# Swaps in a minibinder against a DUF3768 protein

The target was a DUF3768 domain-containing protein from Caulobacteraceae.

Target sequence: MSPSITTRYRISDLNDAFRKVGPVSGQWMLTRGVADQGAVFVALATRAVQSYDRFRPEDDPYGEHDFGSFHLAGQKLFWKIDYYDSSLSYGSENPADPNVTRRVITIMLASEY

Starting binder sequence: MIKYTKEQLEEFKKAEKVIKKGIDAYENGDENAYVETDNGKKRPIDKETYELAKGAYELLKELRKQ

All structures and binding effects described here were predicted by computation, not measured in a laboratory.

Round 1. The swaps were I2F, A15L and V35L. Binder I2 had a backbone hydrogen bond with target L30 and lay against target R32; A15 rested on target A39 and V40, and V35 grazed V40. The set was a large predicted loss for binding and was dropped. No reliable binding arrangement emerged, and this round alone could not single out a cause.

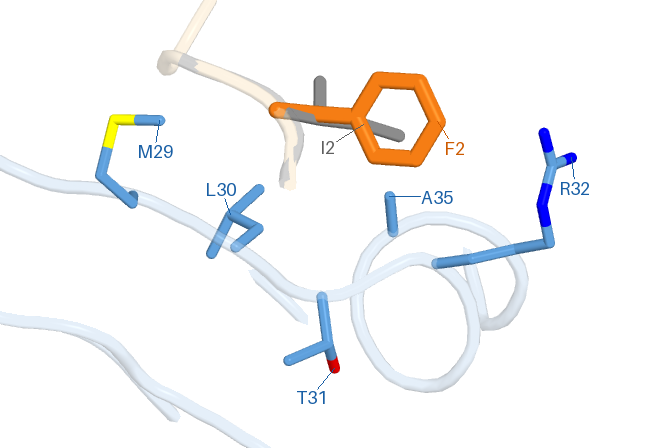
I2F beside target M29, L30, T31, R32 and A35, with the old side chain gray, the new one orange and target residues blue. Dashes in these pictures mark polar contacts in a single prediction; the text counts only contacts that most of the models share.

Round 2. A15L was tried alone, replacing the methyl group that faced target A39 and V40. Owing to this swap, the modelled complex weakened sharply, and the starting design stayed. The binder again found no dependable position. Its first helix probably lay too close to the target to admit leucine, which could also account for round 1.

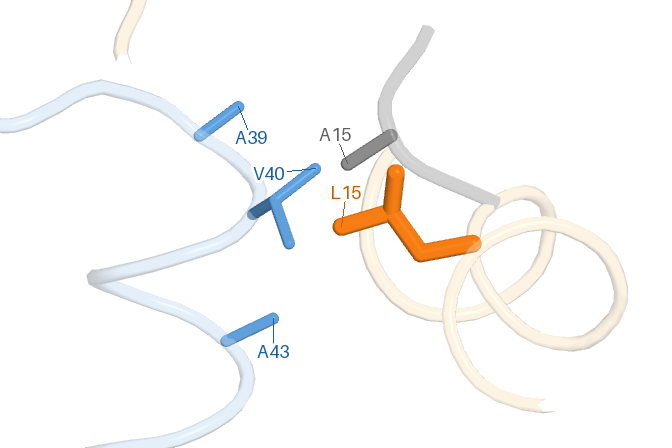
A15L beside target A39, V40 and A43.

Round 3. I2M, Y4V and Q8I came together. Binder I2 met target L30 and R32, and Q8 brushed target L30 and V42. Y4 nestled against target P23, W28, L30 and V42, with hydrogen bonds to T46 and the W28 backbone. As I read the prediction, the trio was a loss for binding, and it was discarded. Its placement was uncertain. Valine lacks tyrosine's broad ring and hydroxyl, a plausible but unisolated cause.

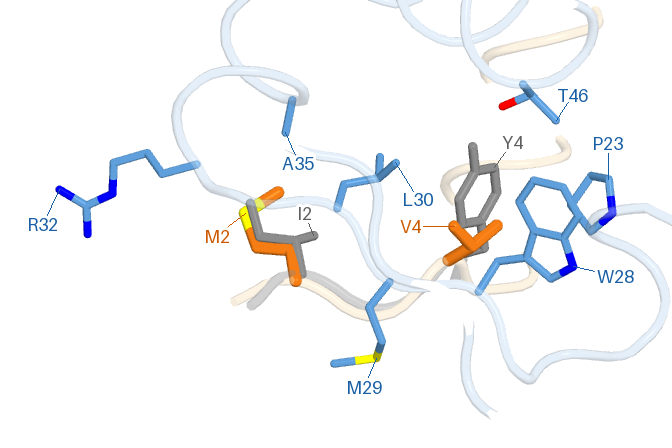
Y4V and I2M near target P23, W28, L30, R32 and T46.

Round 4. K42L replaced a lysine on the binder's second strand that had no lasting target contact. For this variant, binding was expected to be stronger than the starting design's, and it became the best design so far. Leucine also stayed clear of the target, but binder N39 gained a hydrogen bond to target Q37. The effect was presumably indirect, perhaps through the shape of the neighbouring loop.

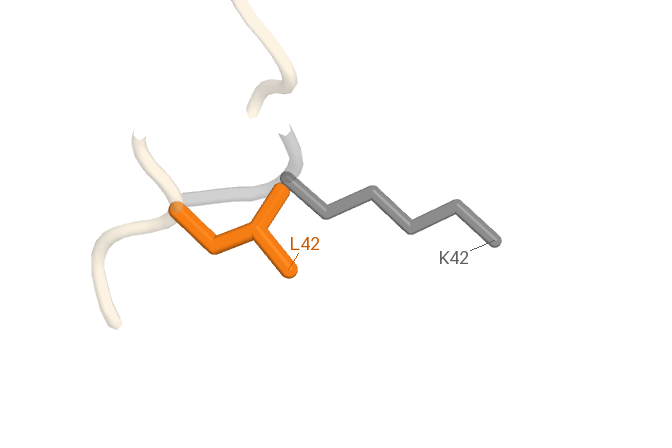
K42L, with no target residue near enough to be drawn.

Round 5. T37M changed a threonine on the binder's first strand that only skimmed target V40 and F41. It was a predicted gain for binding and was kept. Methionine lay against target V40, F41 and L44, its long, flexible side chain apparently reaching a hydrophobic patch that threonine could not cover. Binder N39 lost its bond to target Q37, while binder D38 gained contact with Q37 and hydrogen bonds to the target backbone at A39 and V40.

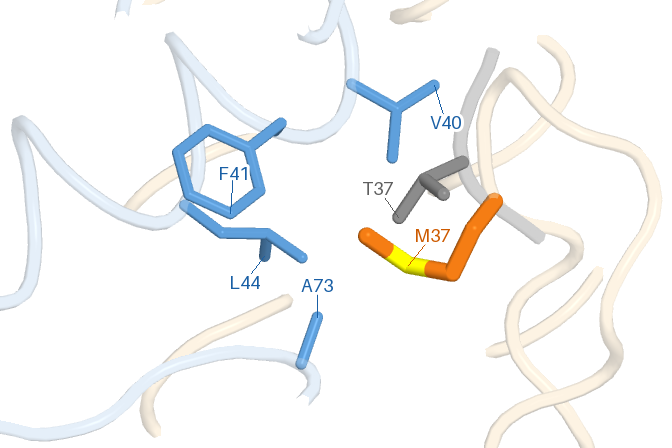
T37M beside target V40, F41, L44 and A73.

Round 6. D38E was paired with K54L. Binder D38 touched target Q37, G38 and V40 and hydrogen-bonded to the backbone of A39, V40 and F41; binder K54 had no regular partner on the target. With this pair, the computed complex weakened greatly, so neither swap was retained. E38 touched only target G38, and L54 made no steady contact. The missing hydrogen bonds may have mattered, but either swap could have disturbed them.

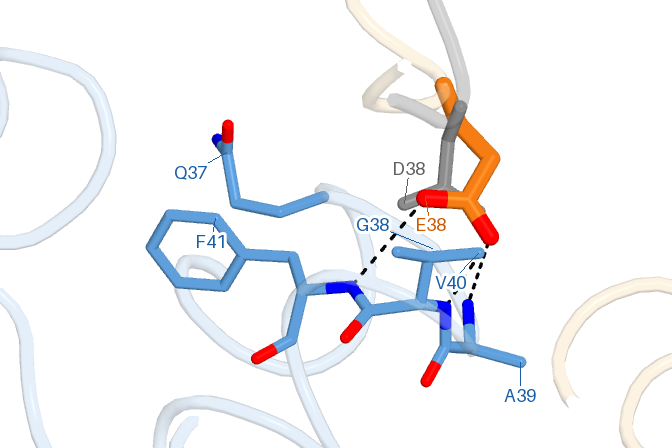
D38E beside target Q37, G38, A39, V40 and F41.

Round 7. E11I replaced a glutamate in the binder's first helix that just reached target A39. To my eye, the model showed a large loss for binding, and E11 stayed. Isoleucine did settle against target A39, and binder Y4 gained contact with target M29 and regained its backbone bond to W28. However, binder D38 lost its contact with target Q37 and its bond to F41. The added hydrophobic contact may have come at that loop's expense.

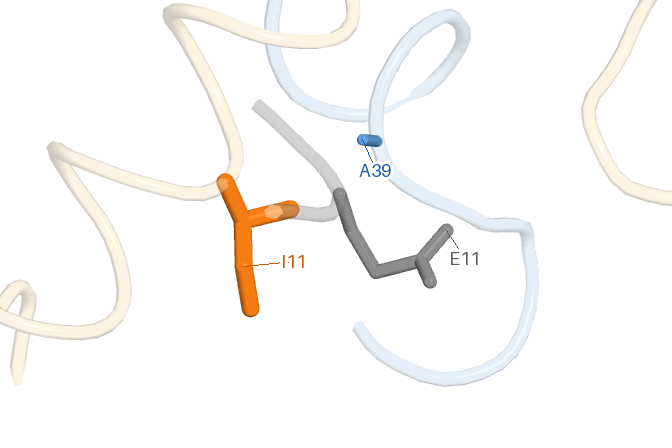
E11I beside target A39.

Round 8. The swaps were Y4L, D38E and L63I. Binder Y4 touched target P23, W28 and L30 and bonded to T46; D38 held the target stretch from Q37 to F41; L63 rested on target V24. This variant was expected to bind more weakly than the best design so far and was set aside. L4 kept target P23 and made a backbone bond with W28, but lost L30 and T46. E38 retained only target G38 and the bond to A39, and I63 scarcely reached V24. Binder A56 and Q66 picked up target R47 and V24, respectively, which seemingly could not offset thinner contacts at every swapped site.

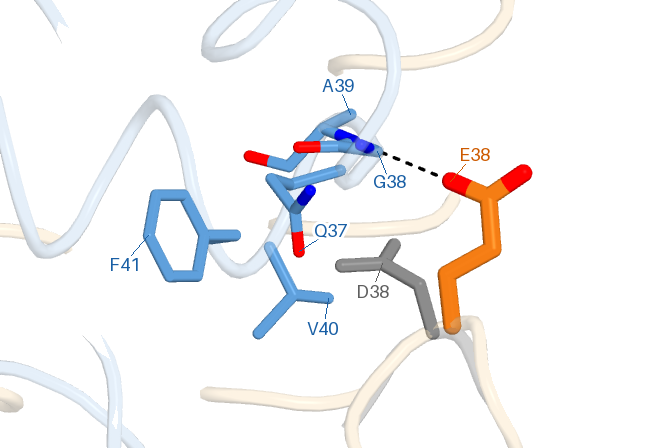
D38E with target residues Q37 through F41.

Round 9. L52R altered a leucine in the binder's second helix that lay against target L44, R47 and A48. It was a large predicted loss for binding and went no further. No trustworthy complex was obtained. Arginine probably suited the site poorly, bringing a positive charge onto a largely nonpolar surface beside target R47.

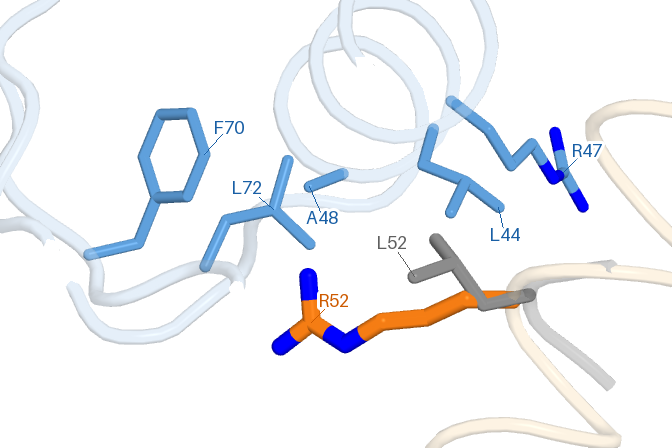
L52R near target L44, R47, A48, F70 and L72.

Round 10. D38N changed only the binder aspartate that bonded to the target backbone at A39, V40 and F41. Owing to this swap, the predicted complex weakened, and aspartate was retained. Asparagine merely brushed target Q37, G38 and A39, without those hydrogen bonds. Since the two side chains are similar in size, charge was the likely difference: a carboxylate pairs well with the free backbone NH groups at the start of a helix, where target A39 sat.

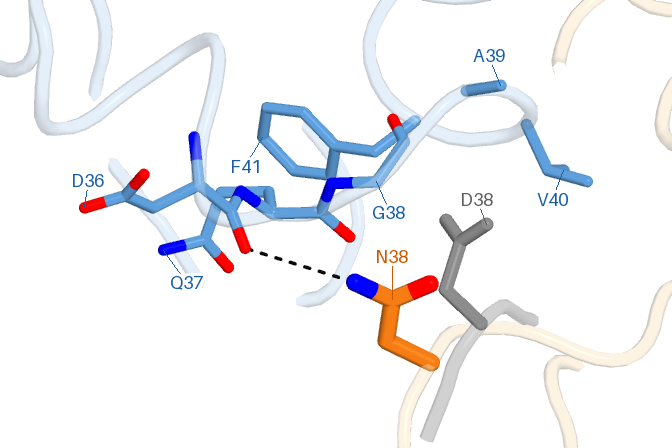
D38N beside target residues D36 through F41.

Round 11. A33P, R43Y and A53L were combined. Binder A33 had no persistent target contact, R43 by then only grazed target A73, and A53 hardly reached target L44. The way I see it, the combination was a predicted gain for binding, and all three were carried forward. Y43 lay against target A73 and hydrogen-bonded to its backbone, L53 covered target L44, and P33 remained off the interface. Binder Q66 gained target V24, while binder I19 lost target V40 and binder D38 lost target Q37. The larger nonpolar surfaces probably helped, though no swap could be credited alone.

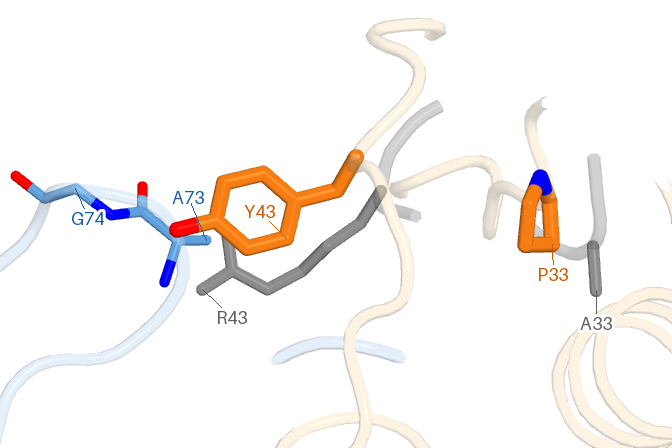
R43Y and A33P, shown with target A73 and G74.

Round 12. D38E came with I45N and K54L. Binder D38 now touched target G38 and V40 and bonded to the backbone of A39 and V40; binder I45 and K54 had no steady target contacts. Binding was expected to be much weaker than for the best design so far, which stood. E38 preserved those bonds and added packing against target A39, while N45 and L54 stayed off the target. The contacts did not explain the loss; an effect on the binder's own fold was possible.

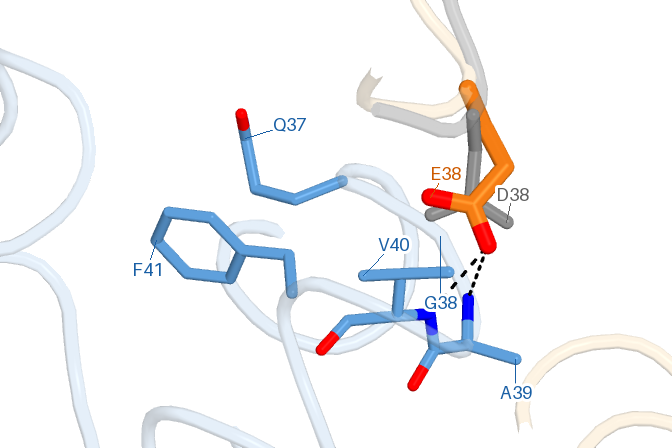
D38E next to target Q37, G38, A39, V40 and F41.

Round 13. Y4A was paired with A56L. Binder Y4 contacted target P23, W28, L30 and T46, and A56 fitted against target A43 and L44. The pair was a large computed loss for binding and was dropped. No convincing arrangement remained. Removing the ring could have left a gap, and leucine could have crowded the target helix, but these effects were not separable.

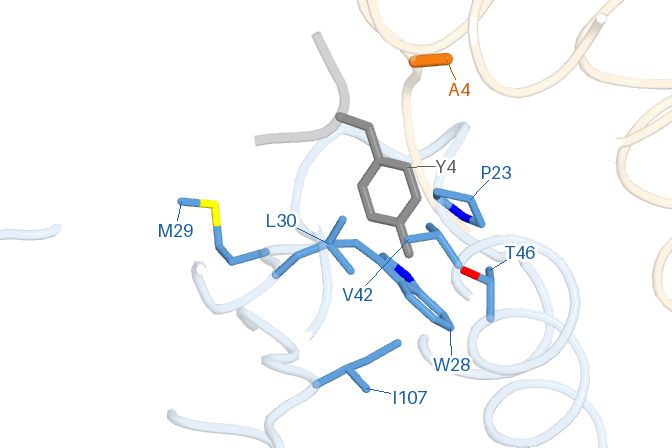
Y4A, laid onto the earlier design's pose, near target P23, W28, L30, V42 and T46.

Round 14. L9A accompanied D38E. Binder L9, in the first helix, had no lasting target contact, and D38 still engaged target G38, A39 and V40. With these swaps, the modelled complex strengthened, and both were kept. A9 stayed off the target, while E38 held the backbone bonds to target A39 and V40 and added packing on A39. Those contacts matched round 12, so the accompanying swaps probably decided the difference. Glutamate could evidently serve here, but was never tested alone.

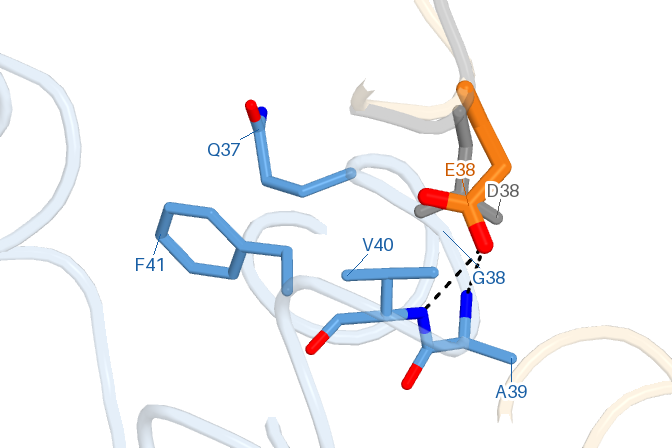
D38E alongside the target segment from Q37 to F41.

Round 15. The swaps were Y4I, E38D and A56I. Binder Y4 touched target P23, W28, L30, V42 and T46; E38 held target G38, A39 and V40; A56 faced target A43 and L44. In my reading of the prediction, this was a large loss for binding, and the set was discarded. The binder could not be placed reliably. Aspartate had served earlier, so suspicion fell on the lost ring and the added bulk at binder position 56.

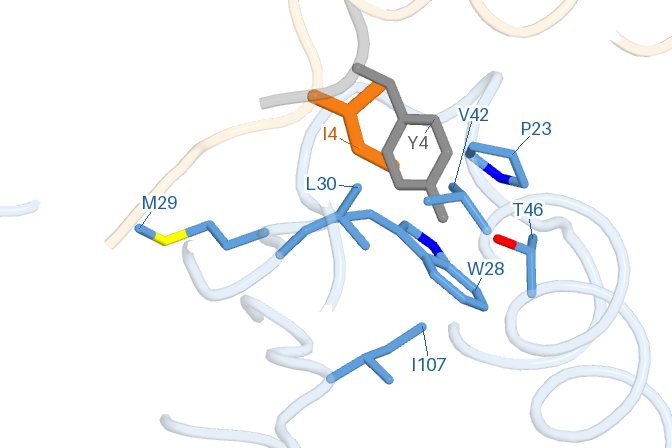
Y4I near target P23, W28, L30, V42 and T46.

Round 16. K3E was joined with A15L. Binder K3 lay against target M29, and A15 against target A39 and V40. This variant was expected to bind far more weakly than the best design so far, and it was not kept. No credible complex formed. A15L had done the same alone, so little could be inferred about the charge reversal.

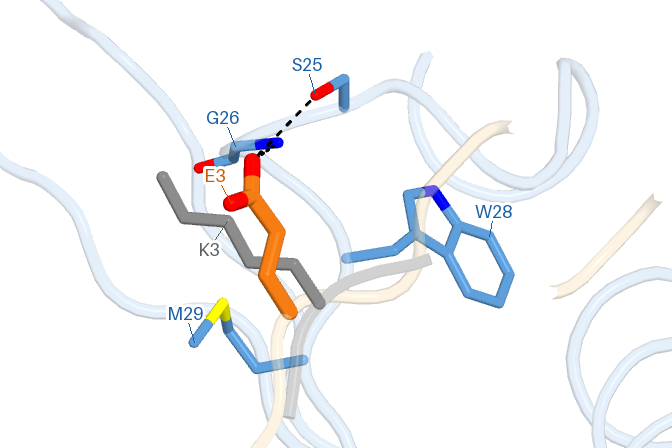
K3E near target S25, G26, W28 and M29.

The best design overall came from round 14 and carried L9A, A33P, T37M, D38E, K42L, R43Y and A53L. It was predicted to bind far better than the starting design, with a confidently modelled interface.

Final binder sequence: MIKYTKEQAEEFKKAEKVIKKGIDAYENGDENPYVEMENGKLYPIDKETYELLKGAYELLKELRKQ

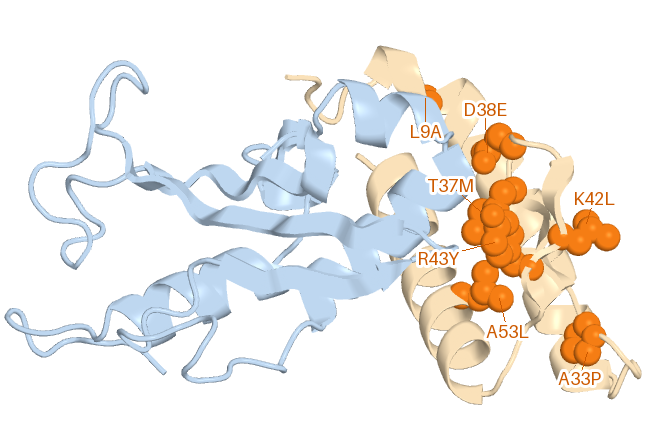
The whole final complex, with the target pale blue, the binder pale orange and side chains that differ from the start as orange spheres.

The predictions favored close, nonpolar coverage of the target helix running from A39. That meant methionine at binder position 37 against target V40, leucine at 52 against target L44, R47 and A48, and a small alanine at 15. They also favored an acidic side chain at binder position 38, accepting hydrogen bonds from the target backbone at A39 and V40. Tyrosine at 43 and leucine at 53 had support as part of a group, as did keeping the aromatic Y4 by target P23, W28, L30 and T46. Away from the interface, leucine was preferred to lysine at binder position 42.

The swaps to avoid, on these predictions, were A15L, L52R, D38N and E11I, each unfavorable alone. Replacing binder Y4, enlarging A56 or introducing K54L also accompanied a loss every time, though always alongside other swaps.